Target: soluble interferon alpha/beta receptor OPG204 from Acanthomorphata, possibly a single domain of it: MCSSVSQDDSPKIFGPRYVRIKAHPGEQLFLHCEAFANPKDVTLIYWLVNGSFPEDLLCSDRIVESEESTLDNGAVLQRSLMLKNVTSEDFKSNFTCVVTNAAGMTQKNILLVARGKKRKHFTSRQ

Starting nanobody, numbered sequentially like the target: QVKLQESGGGLVQPGESLTLSCAVSVRLSDVFSSGWYRQAPGKQREMVASIFLFGHIRYLDSVKGRFTVSRDNTKNTVKLQMNSLKPEDTAIYYCNARIREGGRFHGYWGQGTQVTVSS

Predicted structure:
């Protein structure tokens, strides 16, 4: 019988695991990731772009990963990814925040959507 | 300074195996990640396999089941076992280590070793 209470000490990312964010080409954009961390344990938080570290990308100075920071006396880790200017390729990219500790791993995946282009529901539900 | 030195590349026939090895000058137990990337002519460098601090491993989809990455913290080496090699695996293979410093990551690279799988 599996436990009904999570015995999994895997990290927990705030918010939904799959996120669509509206963006305009050329804009500066910040992608945010926050996670619960036990201050007594080591927890890692980092970003991948299409499975690669941002620093490994061509033109790596356009996509910049922030320093890790903590909130609530170390109980919350955060790290942001800055896109200095959104490109057409970014709308085809998967931006993944990964949080991991000794017990497991959790991911948050972000896709960019052009502003207004996904509003079929809007026109049909006015 | 972090130094990485690859060995084990060469020319092989399709279906054969190779083992790449990388000597790393810092303790592998202290690195955020270590592993292997490759770059074929005219293509972007891509991650092939990486081992993270807590033992989590990521593979490029096209090599899953054929390649195995491992590390030996006593010998400070990272190895890539490449089985069932295909011509599409032909590339320069780079050893990589990523170190966490003050909340940021810094990646270090070897000089690369050529793997050629004859067509």

Every structure and binding effect described here is a computer prediction rather than a measurement.

## Variant 1: F32→H

What happens when histidine replaces F32 in the nanobody's CDR1, with the starting design as the reference?

Prediction: The variant ranks far lower. F32 rests against a hydrophobic patch formed by target L44, Y46 and F53, whereas the histidine version yields no reliable binding pose, so its contacts cannot be described. Histidine keeps a flat ring but adds two polar nitrogens, which probably suit these greasy surroundings poorly. The reference keeps F32.

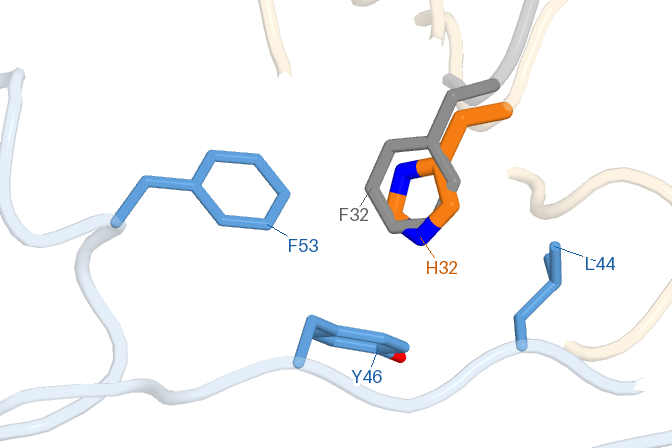
F32→H beside target L44, Y46 and F53, with the old side chain in gray, the new one in orange and the target's residues in blue. The close-ups each come from a single predicted structure, whose polar contacts are dashed; only those that persist from model to model count as bonds in the text.

## Variant 2: I99→F

How does the nanobody fare with phenylalanine in place of I99 in CDR3?

Prediction: The swap is predicted to stabilize the complex. Neither isoleucine nor phenylalanine makes lasting contact with the target here, although nanobody H56, in CDR2, gains a hydrogen bond to the backbone of target N101. The larger ring may settle the binding loops from within the nanobody, but no direct contact explains the gain. I99→F is carried forward in the new reference.

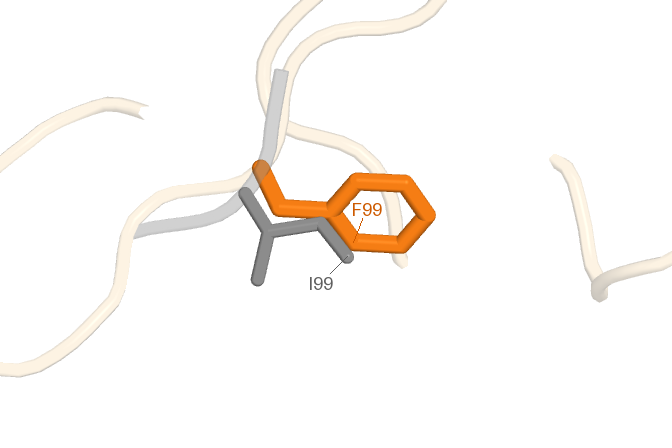
I99→F, with no target residue near enough to be drawn.

## Variant 3: F105→R

What follows from exchanging the aromatic F105 in CDR3 for a positively charged arginine?

Prediction: Predicted affinity rises. The phenylalanine lies against target Y46, E65 and R79. Arginine instead leans on target F53 and forms salt bridges with target E55 and E65, at the price of sitting near the like charge of target R79. Pairing with the acidic side chains probably outweighs that repulsion.

Other contacts shift too. Nanobody M47 now touches target F53, and nanobody R100 is no longer close to target R79. Hydrogen bonds are lost between nanobody R104 and the backbone of target E65, and between the backbone of nanobody G107 and target E55. F105→R joins I99→F in the reference.

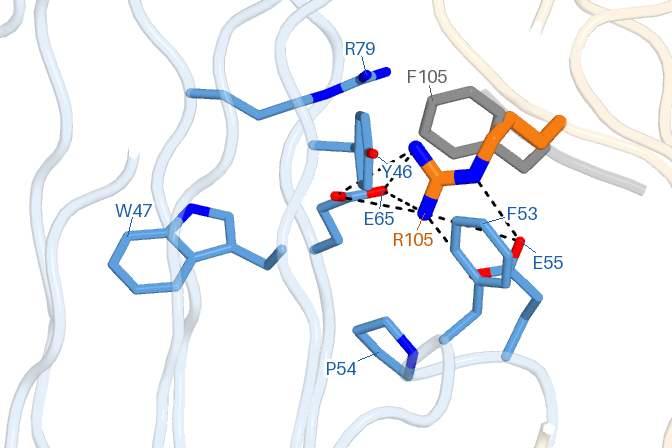
F105→R among target Y46, F53, E55, E65 and R79.

## Variant 4: S33→W

What is the effect of turning the small S33 in CDR1 into tryptophan?

Prediction: This swap is expected to reduce affinity sharply. Serine only grazes target F53. Tryptophan makes fuller contact with that ring, but nanobody F52 loses its own contact with it. The bulky indole seems to crowd out a well-placed neighbor, so filling a gap can cost more than it brings. S33 stays.

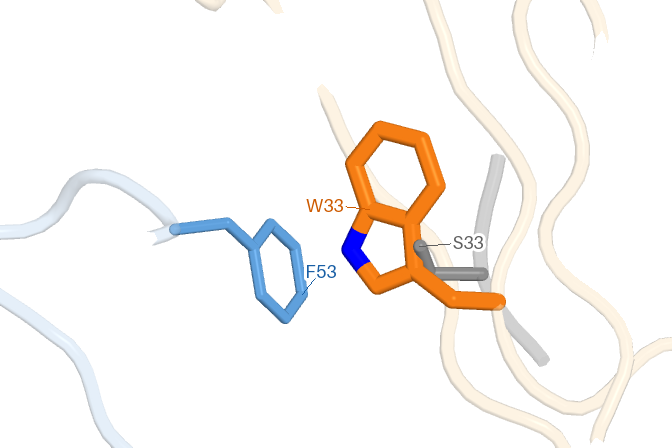
S33→W next to target F53.

## Variant 5: R104→N

How does the complex respond when R104 in CDR3 becomes a neutral asparagine?

Prediction: The ranking is essentially unchanged. Arginine lies along target E67 and forms a salt bridge with it, while asparagine keeps the contact and offers a hydrogen bond instead. Elsewhere, nanobody F54 loses touch with target L44, and nanobody H56 with target G104. The charge pair appears to be worth little more than a neutral polar contact, as is common where water can reach it. The reference retains R104.

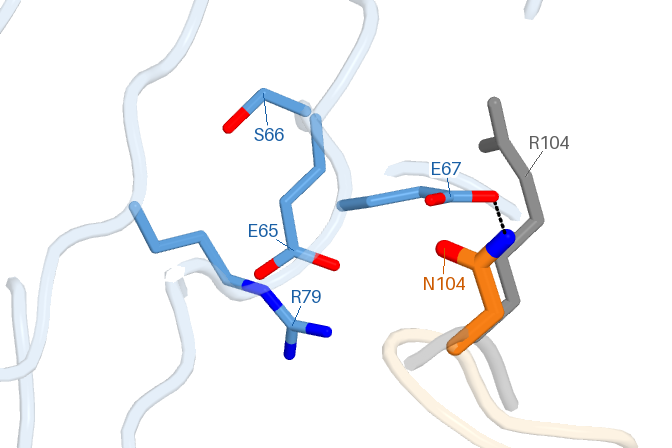
R104→N near target E65, S66, E67 and R79.

## Variant 6: F54→Y

What does adding a hydroxyl to F54 in CDR2, making it tyrosine, do?

Prediction: Predicted affinity holds about level. Phenylalanine sits against target V42, L44, T100, N101 and A102. Tyrosine keeps V42, N101 and A102 and forms a hydrogen bond to the backbone of V42, but gives up L44 and T100. Nanobody R104 also regains its hydrogen bond to the backbone of target E65. The polar gains may simply offset the lost packing, and the swap is not carried forward.

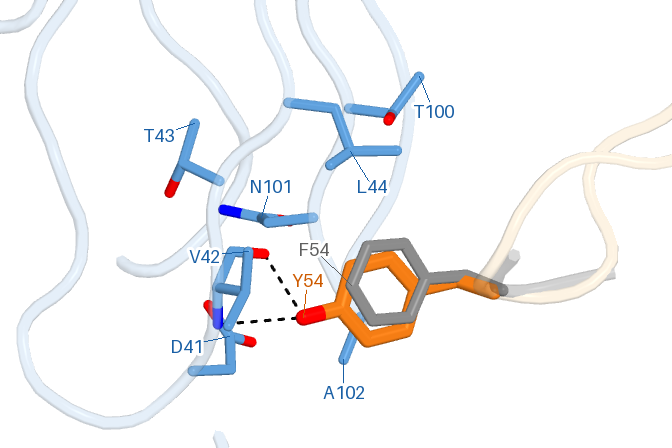
F54→Y alongside target V42, L44, T100, N101 and A102.

## Variant 7: F54→V

And what if the same nanobody position takes a small, branched valine?

Prediction: The variant ranks about even with the reference. Valine still reaches target V42, L44, T100 and N101, missing only A102 from the phenylalanine's partners. Nanobody F52 picks up target L44 and nanobody R105 lies closer against target E55, while nanobody H56 loses target G104 and nanobody R100 loses target L44. Together with the tyrosine result, this suggests that the site accepts largely hydrophobic side chains of quite different sizes. F54 remains.

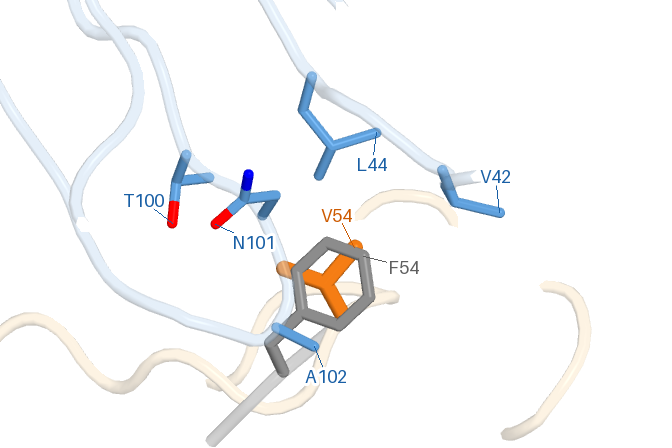
F54→V with target V42, L44, T100, N101 and A102.

## Variant 8: G102→S

What comes of putting serine at G102 in CDR3?

Prediction: The complex is predicted to be about as stable as before. Neither residue engages the target consistently. Glycine allows backbone shapes that other residues find difficult, but the loop apparently does not depend on that freedom here, and the added hydroxyl finds no target partner. The reference is unchanged.

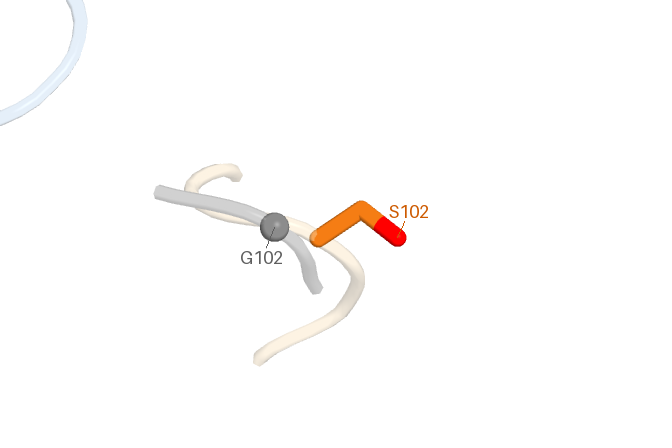
G102→S, where no target residue lies within drawing range.

## Variant 9: R105→Q

How does glutamine compare with the arginine now at nanobody position 105?

Prediction: Predicted affinity falls. Glutamine forms hydrogen bonds with target E65 and R79 and removes the like-charge pairing with R79. However, it gives up the salt bridges to target E55 and E65 and the contact with target F53. Nanobody M47 also loses target F53, while nanobody R98 lies closer against target E55.

Arginine now ranks above both an aromatic and a neutral polar residue here. The likely reason is that it supplies positive charge to the glutamates while its long side chain rests on the target's ring. R105 stays in the reference.

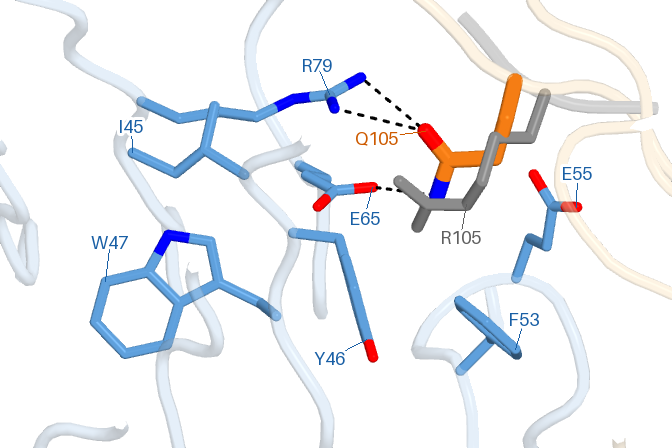
R105→Q among target Y46, F53, E55, E65 and R79.

## Variant 10: G103→K

What happens when G103 in CDR3 is given a lysine side chain?

Prediction: There is little change in rank. The glycine backbone forms a hydrogen bond with target R79, and lysine preserves it while adding contact with target E67. No salt bridge forms, despite the opposite charges. Since the hydrogen bond comes from the backbone, it plausibly survives a change of side chain, and mere proximity to a glutamate seems to add little. G103 is kept.

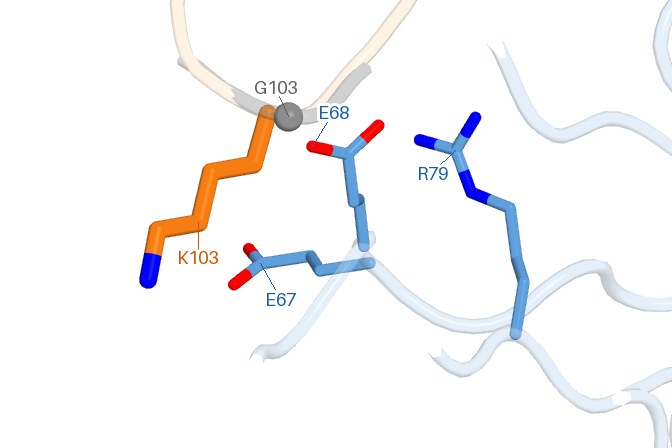
G103→K near target E67, E68 and R79.

## Variant 11: F32→V

How does valine fare at F32 in the nanobody's CDR1?

Prediction: Affinity is expected to stay much the same. Of the phenylalanine's partners, target L44, Y46 and F53, valine touches only L44, and nanobody F54 loses its contact with that leucine. The lost contacts would suggest a penalty, yet no clear one appears. Set beside the histidine result, which comes from an earlier reference, this implies that being nonpolar matters more here than having a ring. The reference continues with F32.

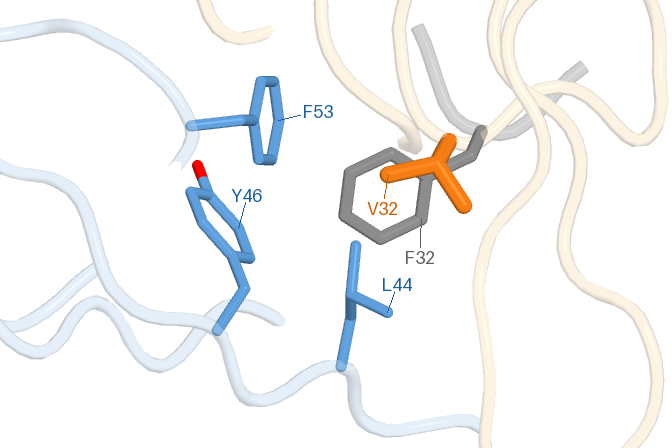
F32→V facing target L44, Y46 and F53.

## Variant 12: L53→P

What is the result of placing proline at L53 in CDR2?

Prediction: The swap is expected to enhance affinity. Leucine touches target L44 alone, whereas proline sits against both L44 and Y46. Around it, nanobody S33 closes in on target F53, nanobody F52 gains target L48, and nanobody M47 moves from target F53 to G51. Nanobody R104 no longer lies along target E67.

Proline rings often pack well against aromatic side chains, and they restrict the backbone. Either property could help CDR2 fit the target's hydrophobic strands more closely. L53→P is carried forward, making the reference I99→F/F105→R/L53→P.

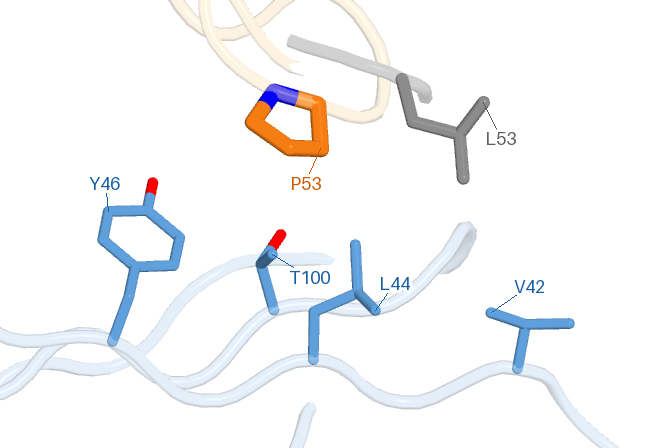
L53→P beside target V42, L44, Y46 and T100.

## Variant 13: R104→N

What does asparagine at nanobody position 104 do now that P53 is present?

Prediction: The variant and the reference rank about equally. In this background arginine only brushes target E67 and R79, and asparagine has no persistent contact with the target. Two tests with the same outcome suggest that this arginine contributes little, whether or not it forms a salt bridge. The swap is not adopted.

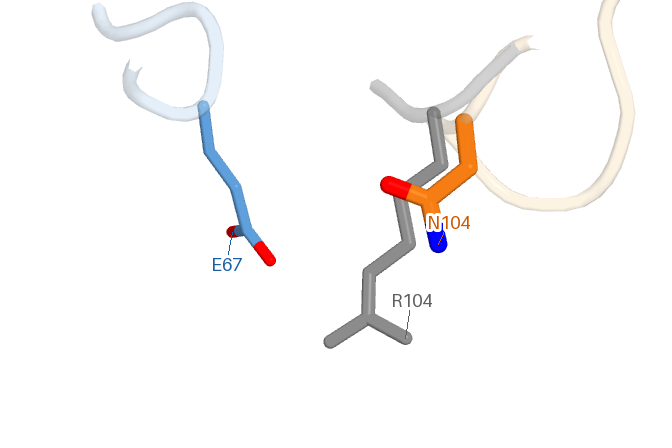
R104→N near target E67.

## Variant 14: S33→W

How does tryptophan at nanobody position 33 behave alongside P53?

Prediction: The swap is predicted to destabilize the complex. Serine already sits against target F53, and tryptophan reaches both F53 and L48. Nanobody F52 again loses target F53, this time gaining target V98 and M105. Nanobody Y37 gains a hydrogen bond to the backbone of target G51, but nanobody M47 loses its contact with that glycine, and nanobody H56 loses its hydrogen bond to target T100.

The drop is less severe than in the earlier test. Both times F52 is separated from the target's ring, which points to crowding as the cause. S33 is retained.

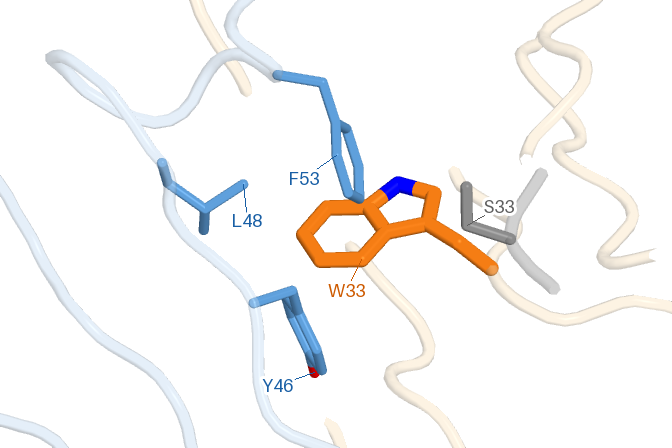
S33→W among target Y46, L48 and F53.

## Variant 15: G55→I

What is the effect of replacing G55 in CDR2 with isoleucine?

Prediction: The variant ranks lower. Neither residue has a stable contact with the target, so the contacts do not explain the drop. Glycine may permit a turn between nanobody F54 and H56 that a bulky, β-branched residue would strain. The reference keeps G55.

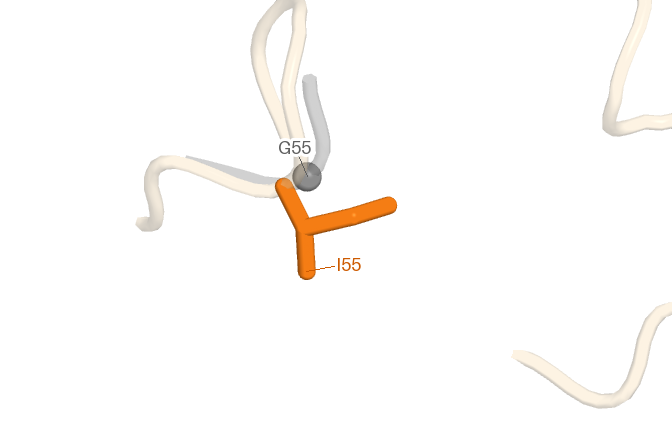
G55→I, with no target residue close enough to appear.

## The resulting design

The best design overall is I99→F/F105→R/L53→P. It ranks far higher than the starting nanobody, and its interface is predicted with confidence.

Final sequence: QVKLQESGGGLVQPGESLTLSCAVSVRLSDVFSSGWYRQAPGKQREMVASIFPFGHIRYLDSVKGRFTVSRDNTKNTVKLQMNSLKPEDTAIYYCNARFREGGRRHGYWGQGTQVTVSS

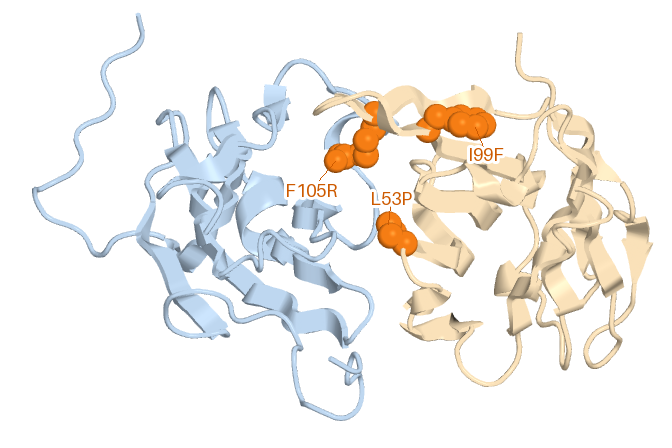
The whole final complex, with the target in pale blue, the nanobody in pale orange and the side chains that differ from the start as orange spheres.

## What the predictions favor for this target

The predictions favor nonpolar cover for target L44, Y46 and F53, supplied by nanobody F32, F52 and P53. Proline does better than leucine at nanobody position 53, position 32 tolerates valine, and position 54, at the edge of the patch, accepts phenylalanine, tyrosine or valine.

The target's acidic residues appear to want well-placed positive charge. Arginine is the best residue tried at nanobody position 105, where it pairs with target E55 and E65. Nanobody R98 pairs with target E55 and D56, and nanobody R100 with target E68. Nanobody Y37, H56 and R58 add hydrogen bonds to target D56, T100 and Q107, respectively. Apart from 105, these positions are untested, so their importance is inferred from the modelled contacts alone.

Away from direct contact, phenylalanine is preferred to isoleucine at nanobody position 99, and glycine to isoleucine at 55. The swaps tried at nanobody positions 102 to 104 make little difference. The predictions argue against histidine at nanobody position 32, a residue as bulky as tryptophan at 33, and giving up the arginine at 105.